Q: Which surface of the target does this nanobody cover? The target is the lipopolysaccharide export protein LptA from Oceanicoccus.

Target: MRHRLSYTLATLVLALLHQTSMALPEDSKLPINIQSDRASQKTNTDGEITEYFGNVLMTQGSLKISGDHIVVRSKNRKVISIVALGKPAHFEQQSDPAKAPIKADANKLDYRLKQDTVILSDNASIEQNGTTVTGQKIEYNIASEQVKAQGGKDESSRVQMVLIPETSSDTEASPTTENNNSKQP

Starting nanobody: QVQLQESGGGLVQPGGSLRLSCAASGSILEIYEMGWYRQTPGNQRELVATIYSNGYIDYADSLKGRFTISRENAENTVYLQMNSLKPEDTAIYYCKYFLWGGGDPPDLYWGQGTQVTVSS

Predicted starting complex, target first:
Amino acid sequence: MRHRLSYTLATLVLALLHQTSMALPEDSKLPINIQSDRASQKTNTDGEITEYFGNVLMTQGSLKISGDHIVVRSKNRKVISIVALGKPAHFEQQSDPAKAPIKADANKLDYRLKQDTVILSDNASIEQNGTTVTGQKIEYNIASEQVKAQGGKDESSRVQMVLIPETSSDTEASPTTENNNSKQP
Amino acid sequence: QVQLQESGGGLVQPGGSLRLSCAASGSILEIYEMGWYRQTPGNQRELVATIYSNGYIDYADSLKGRFTISRENAENTVYLQMNSLKPEDTAIYYCKYFLWGGGDPPDLYWGQGTQVTVSS
């Protein structure tokens, strides 16, 4: 009785944890927190403009954006756009702990919250698990994980992709013959 | 829509002075940064000076004291006064604006560049 109840309770908790993990909120729906050395805000007929200066760090769940200067436009207490500048500005996200984090750099980052899209401009690069894409402009959709890259006019600004091949050195020597252990269940 | 017009470059002797100007025109609703960068062959653009909308000014350390950035908000114009010029200051000077033009989110705009040559 106690073992079945304990097992049933643990299974239910594990199932709830699995459901919660698989149904984690998207970063774009979580609160935005911004830290900086200095800030100023003004209001115009189209809403509010808030500027953050110096060592700026923006977080939204697992999403992190850093830079030297971030401009936030909002209306009716709703953020419309976030533009980050830096040398470079940096973007990082790991919404799925089973995947390597996405990391990106560019001199300008444009986070369009309604489109769930980050647009990276000027010396843009994006990397995950060693695979790197560089270009003049990279568009990254957070929800679909789609990457679009565009080059510039110069040879150094053309789209480039660097793939890190999985080395076979771990299995290069001699593939072991099939395991002859017949005791396996 | 937004256009930047640079002027004031040219040839000058060591120890001389130049004043660069850059006027922004077109659809401009907010200006967040005005600044100057320079580029020598084979190198990346480097900061010379930036004025932020809150009045803070950032200079490259090596140029502080010789170069002065200023702005004229009524005409959307940024200036760079360059004094005690050295041959090492020879470069293409670019103005940069970070501004909102009313359409898409705020964006960066670069001038075409103006050559400054300090003869040796």

A: It covers a face of beta strands, where the target's V71, V83 and L85 lie among F53, H69 and charged residues such as K42, E51, R73 and K108. Numbering is sequential along each chain, not an antibody scheme. Every structure and binding outcome here is computed, not measured.

Q: The first step is Y52G/F98Y. The binder's Y52, in CDR2, rests against the target's F53 and H69, and its F98, in CDR3, against H69, V71, V83 and L85. How would you describe the impact on binding?

A: Negative, most likely, so the start remains the running best. No reliable pose emerges. Losing a ring or bringing a hydroxyl to a greasy patch could each be responsible.

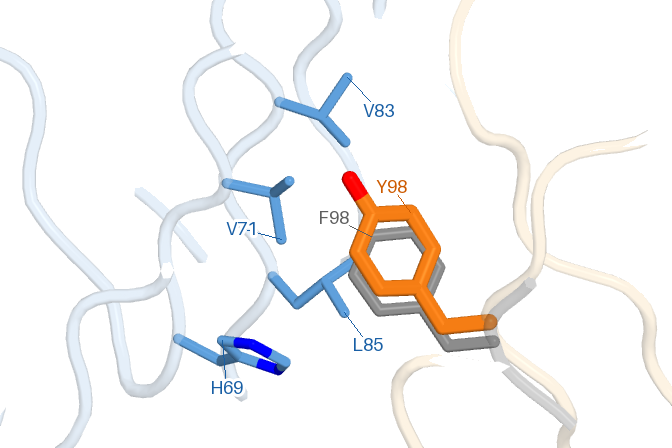
F98Y beside the target's H69, V71, V83 and L85, with the old side chain gray, the new one orange and the target blue. Only one of the repeated predictions is pictured each time, with dashes for its possible hydrogen bonds; a bond that most other predictions lack is treated as absent in the text.

Q: Imagine a version differing only by Y32F/W100L. In CDR1, Y32 contacts the target's I49, E51 and V71; in CDR3, W100 contacts D46 and R73. How would its affinity compare?

A: Predicted affinity is far higher, and this becomes the running best. F32 keeps the same partners, L100 keeps only R73, and the binder's P105 leaves the target's S81. Shedding a hydroxyl near nonpolar residues may help, as may trimming the tryptophan, but the effects can't be separated.

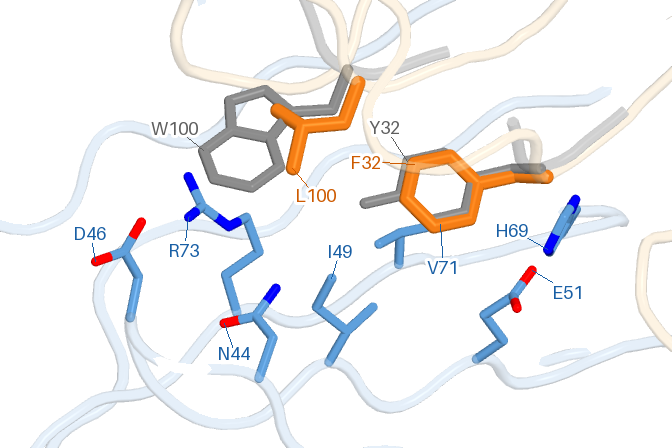
Y32F/W100L with the target's D46, I49, E51, V71 and R73.

Q: Y56 in CDR2 now lies against the target's R38. True or false: with Y56S, the binder no longer binds as well as the running best.

A: True, it is predicted to bind far less well, and its placement becomes uncertain. An aromatic face suits arginine's flat, charged end, and serine is probably too small to substitute.

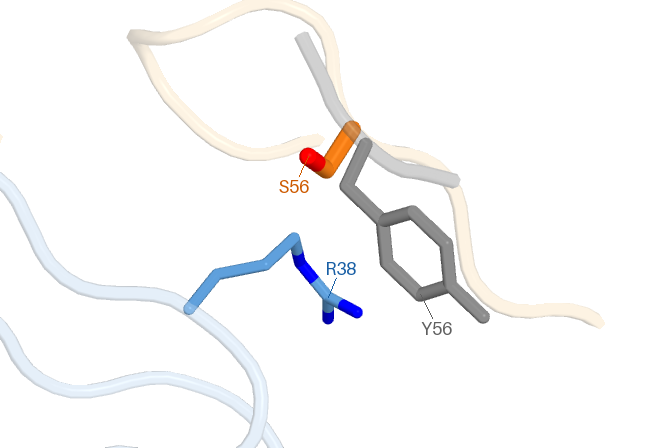
Y56S, overlaid on the earlier pose, with the target's R38.

Q: Does F98L leave binding unchanged? The binder's ring sits on the target's H69, V71, V83 and L85.

A: No, predicted binding drops sharply, with no dependable pose. Leucine is also hydrophobic, so the patch seems to need phenylalanine's breadth and flat shape.

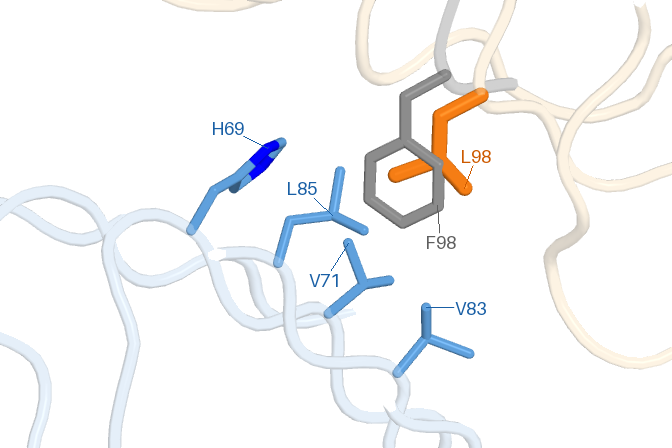
F98L with the target's H69, V71, V83 and L85.

Q: Next is F32Y/P105E/L108E. F32 meets the target's I49, E51 and V71. In CDR3, P105 grazes R73, D110 and R112, while L108 leans on L85 and K108. What is the impact?

A: Strongly negative, most likely, and the docking is unresolved. The hydroxyl returns at position 32, and the new glutamates could be unwelcome near the target's D110 and L85. No single mutation can be blamed.

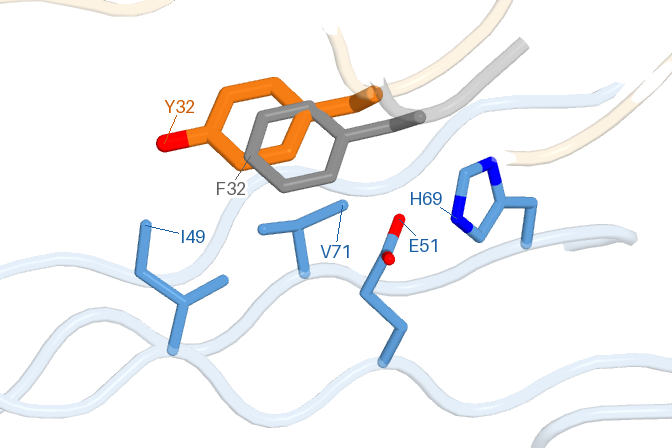
F32Y with the target's I49, E51, H69 and V71.

Q: Imagine E33G/Y52T/N54D. The binder's E33 hydrogen-bonds to the target's H69, Y52 touches F53 and H69, and N54 touches F53. How would affinity compare?

A: It is expected to be far lower, without a trustworthy pose. Stripping both a hydrogen bond and a ring from around the target's H69 is a plausible cause, though the share due to N54D is unknown.

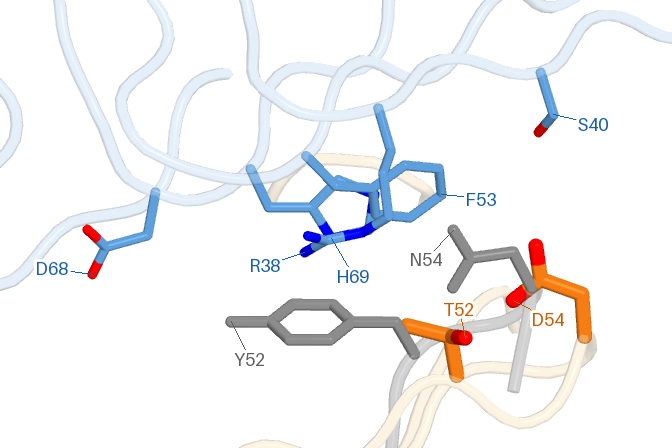
Y52T/N54D, overlaid on the earlier pose, with the target's R38, F53 and H69.

Q: Take F98L/P105Q, where F98 covers the target's H69, V71, V83 and L85, and P105 brushes R73, D110 and R112. True or false: the binder no longer binds as well.

A: True, the predicted loss is large, and the binder finds no settled position. F98L alone does similar damage, so this says little about glutamine beyond its offering no rescue.

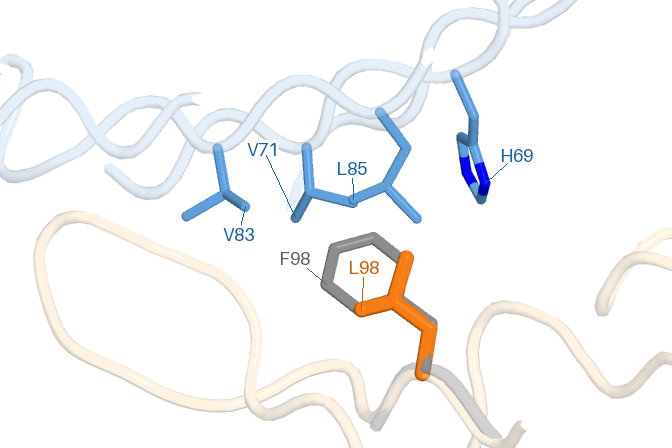
F98L, overlaid on the earlier pose, with the target's H69, V71, V83 and L85.

Q: Does F32M/E33G/Y56L leave binding unchanged? F32 touches the target's I49, E51 and V71, E33 bonds to H69, and Y56 lies along R38.

A: No, computed binding falls steeply, and the arrangement is uncertain. Methionine and leucine keep nonpolar bulk but lack flat rings, and glycine cannot supply the side-chain hydrogen bond. Any of these might matter.

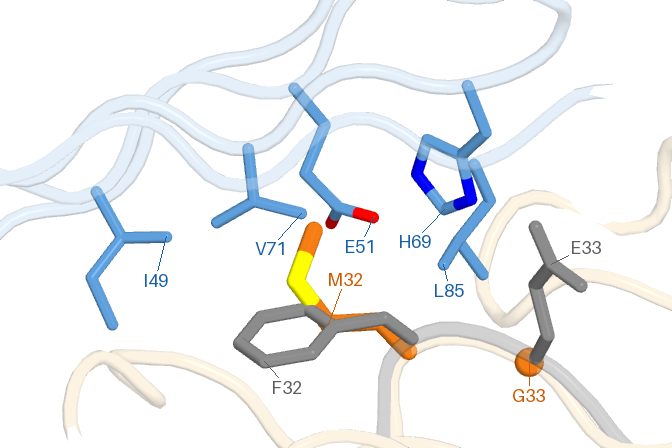
F32M/E33G, overlaid on the earlier pose, with the target's I49, E51, H69 and V71.

Q: What impact does E30F/N54D/L100V have? E30 in CDR1 forms a salt bridge with the target's K42 and touches I49, N54 rests on F53, and L100 on R73.

A: Positive, most likely, making this the running best. F30 lies against the target's K42, while V100 only skims I49 and R73. D54 keeps F53 and gains a salt bridge to R38. That pairing may offset the one lost at K42, but none of the mutations is tested alone.

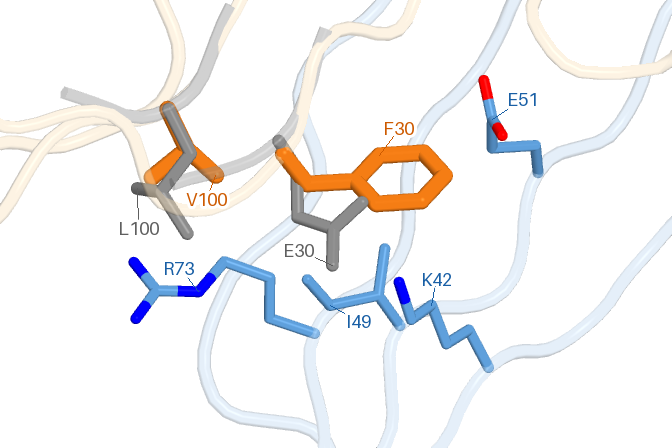
E30F/L100V with the target's K42, I49, E51 and R73.

Q: Imagine adding only S53G/P105F. The binder's S53 hydrogen-bonds to the target's E51, and P105 lightly contacts R73, D110 and R112. How would affinity compare?

A: Predicted affinity is lower. G53 hardly reaches the target's E51 and F53. F105 settles against S81 and R112, the binder's D104 gains a backbone hydrogen bond to R73, and its P106 meets V71. Losing serine's hydrogen bond may outweigh these additions, or the new ring may itself be costly.

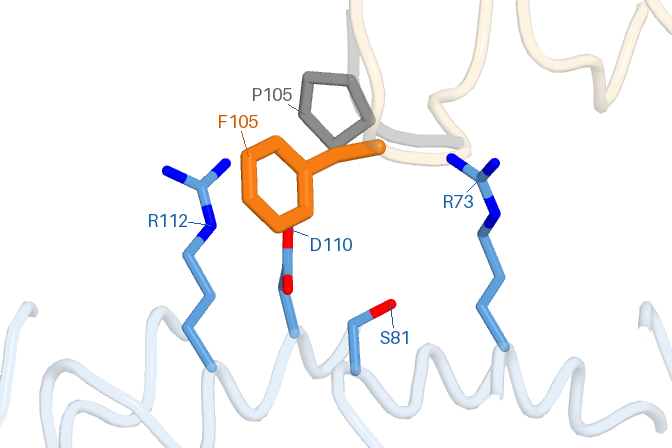
P105F with the target's R73, S81, D110 and R112.

Q: True or false: with Y56D, replacing the ring against the target's R38, the binder no longer binds as well.

A: True, it is modelled to bind less well, even though D56 touches R38 and forms a salt bridge with it. The binder's D54 already pairs with that arginine, so another acid may offer less than the ring does. Serine's poor showing also fits a preference for the ring.

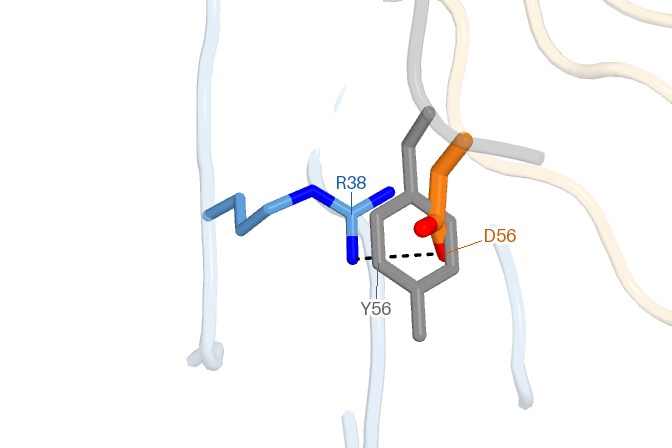
Y56D with the target's R38.

Q: Does S53W, at the serine bonded to the target's E51, leave binding unchanged?

A: No, expected binding goes far down, and no convincing pose remains. Tryptophan removes the hydroxyl, as glycine does, and probably crowds the site too.

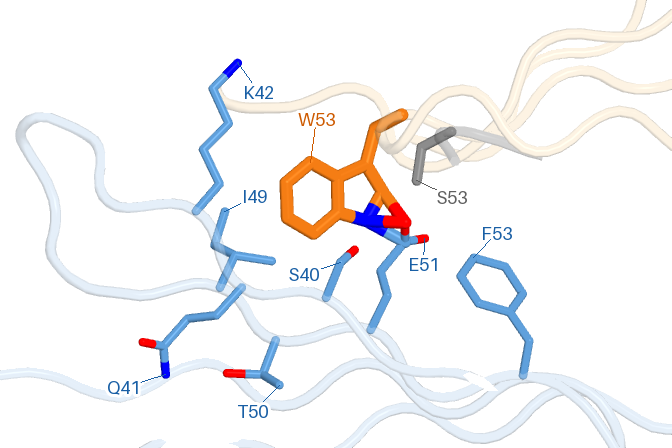
S53W with the target's S40, K42, I49, E51 and F53.

Q: Consider F30G/Y52F/D107V. F30 touches the target's K42, Y52 touches F53 and H69, and D107 in CDR3 forms a salt bridge with K108. What is the impact?

A: Strongly negative, most likely. G30 has no lasting contact, F52 keeps the target's F53 but loses H69, and V107 scarcely reaches K108. The binder's P106 picks up V71, apparently too little to offset losses across all three loops.

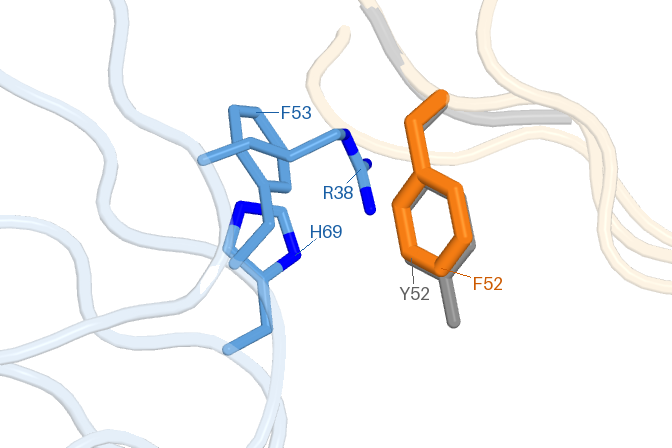
Y52F with the target's R38, F53 and H69.

Q: Imagine only P105S, at the proline grazing the target's R73, D110 and R112. How would affinity compare?

A: Predicted affinity is higher, and this becomes the running best. S105 hydrogen-bonds to the target's D110, and the backbone of the binder's D104 bonds to R73. That backbone bond also appears with S53G/P105F, so removing proline may let the loop adjust, while serine adds a small donor suited to the acid.

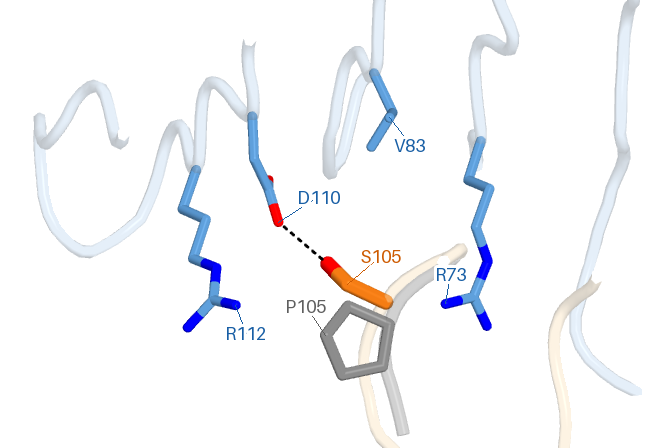
P105S with the target's R73, V83, D110 and R112.

Q: True or false: with F98Y alone, on the ring covering the target's H69, V71, V83 and L85, the binder no longer binds as well.

A: True, it is predicted to bind far less well, and the pose shifts. Y98 keeps the target's H69 and L85 and hydrogen-bonds to D68 and the G86 backbone, but leaves V71 and V83. The binder's F32 trades I49 and E51 for H69 and L85, its F30 meets E51, and its D104 loses the bond to R73. The hydroxyl seems to find polar partners at the expense of the original fit.

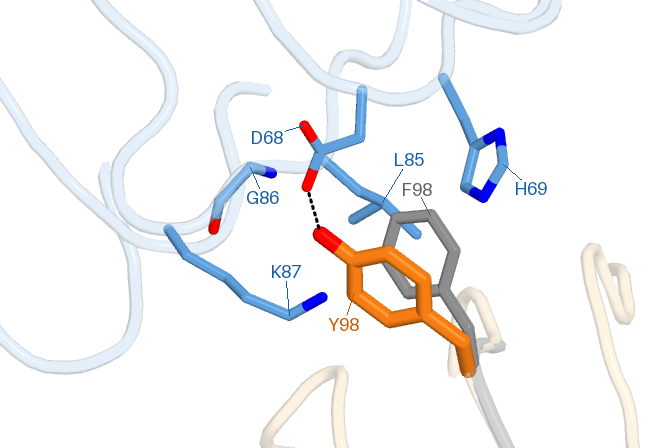
F98Y, with the old binder overlaid on the new pose, near the target's D68, H69, L85 and G86.

Q: Which design is best overall?

A: The one carrying E30F/Y32F/N54D/W100V/P105S. It is predicted to bind far better than the start, with a confidently modelled interface.

Final nanobody: QVQLQESGGGLVQPGGSLRLSCAASGSILFIFEMGWYRQTPGNQRELVATIYSDGYIDYADSLKGRFTISRENAENTVYLQMNSLKPEDTAIYYCKYFLVGGGDSPDLYWGQGTQVTVSS

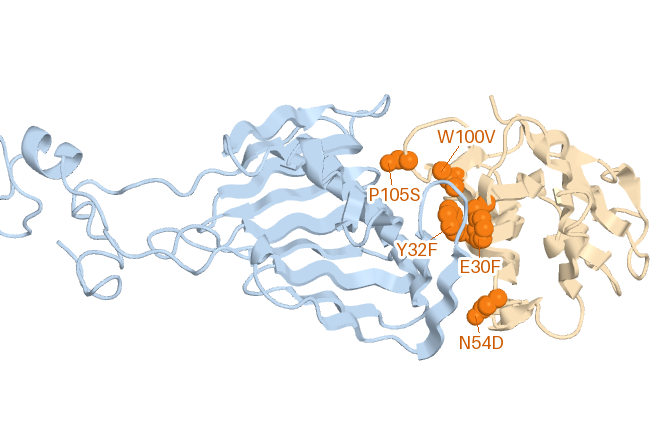
The final complex, with the target pale blue, the binder pale orange and side chains that differ from the start as orange spheres.

Q: What does this target want from a binder?

A: The predictions favor phenylalanine at binder position 98, over the target's H69, V71, V83 and L85. Single mutations also support tyrosine at 56 against R38, and serines at 53 and 105, bonding to E51 and D110.

Evidence from combined mutations is less certain. It favors binder F32 over the target's I49 and V71, E33 and Y52 around H69, D54 near R38, F30 against K42, and D107 and L108 toward K108 and L85. Position 100 appears not to need a large ring.

The predictions argue against leucine or tyrosine at binder position 98, tryptophan at 53, and serine or aspartate at 56. Even a new salt bridge or hydrogen bond can be a poor trade when it costs a well-seated ring.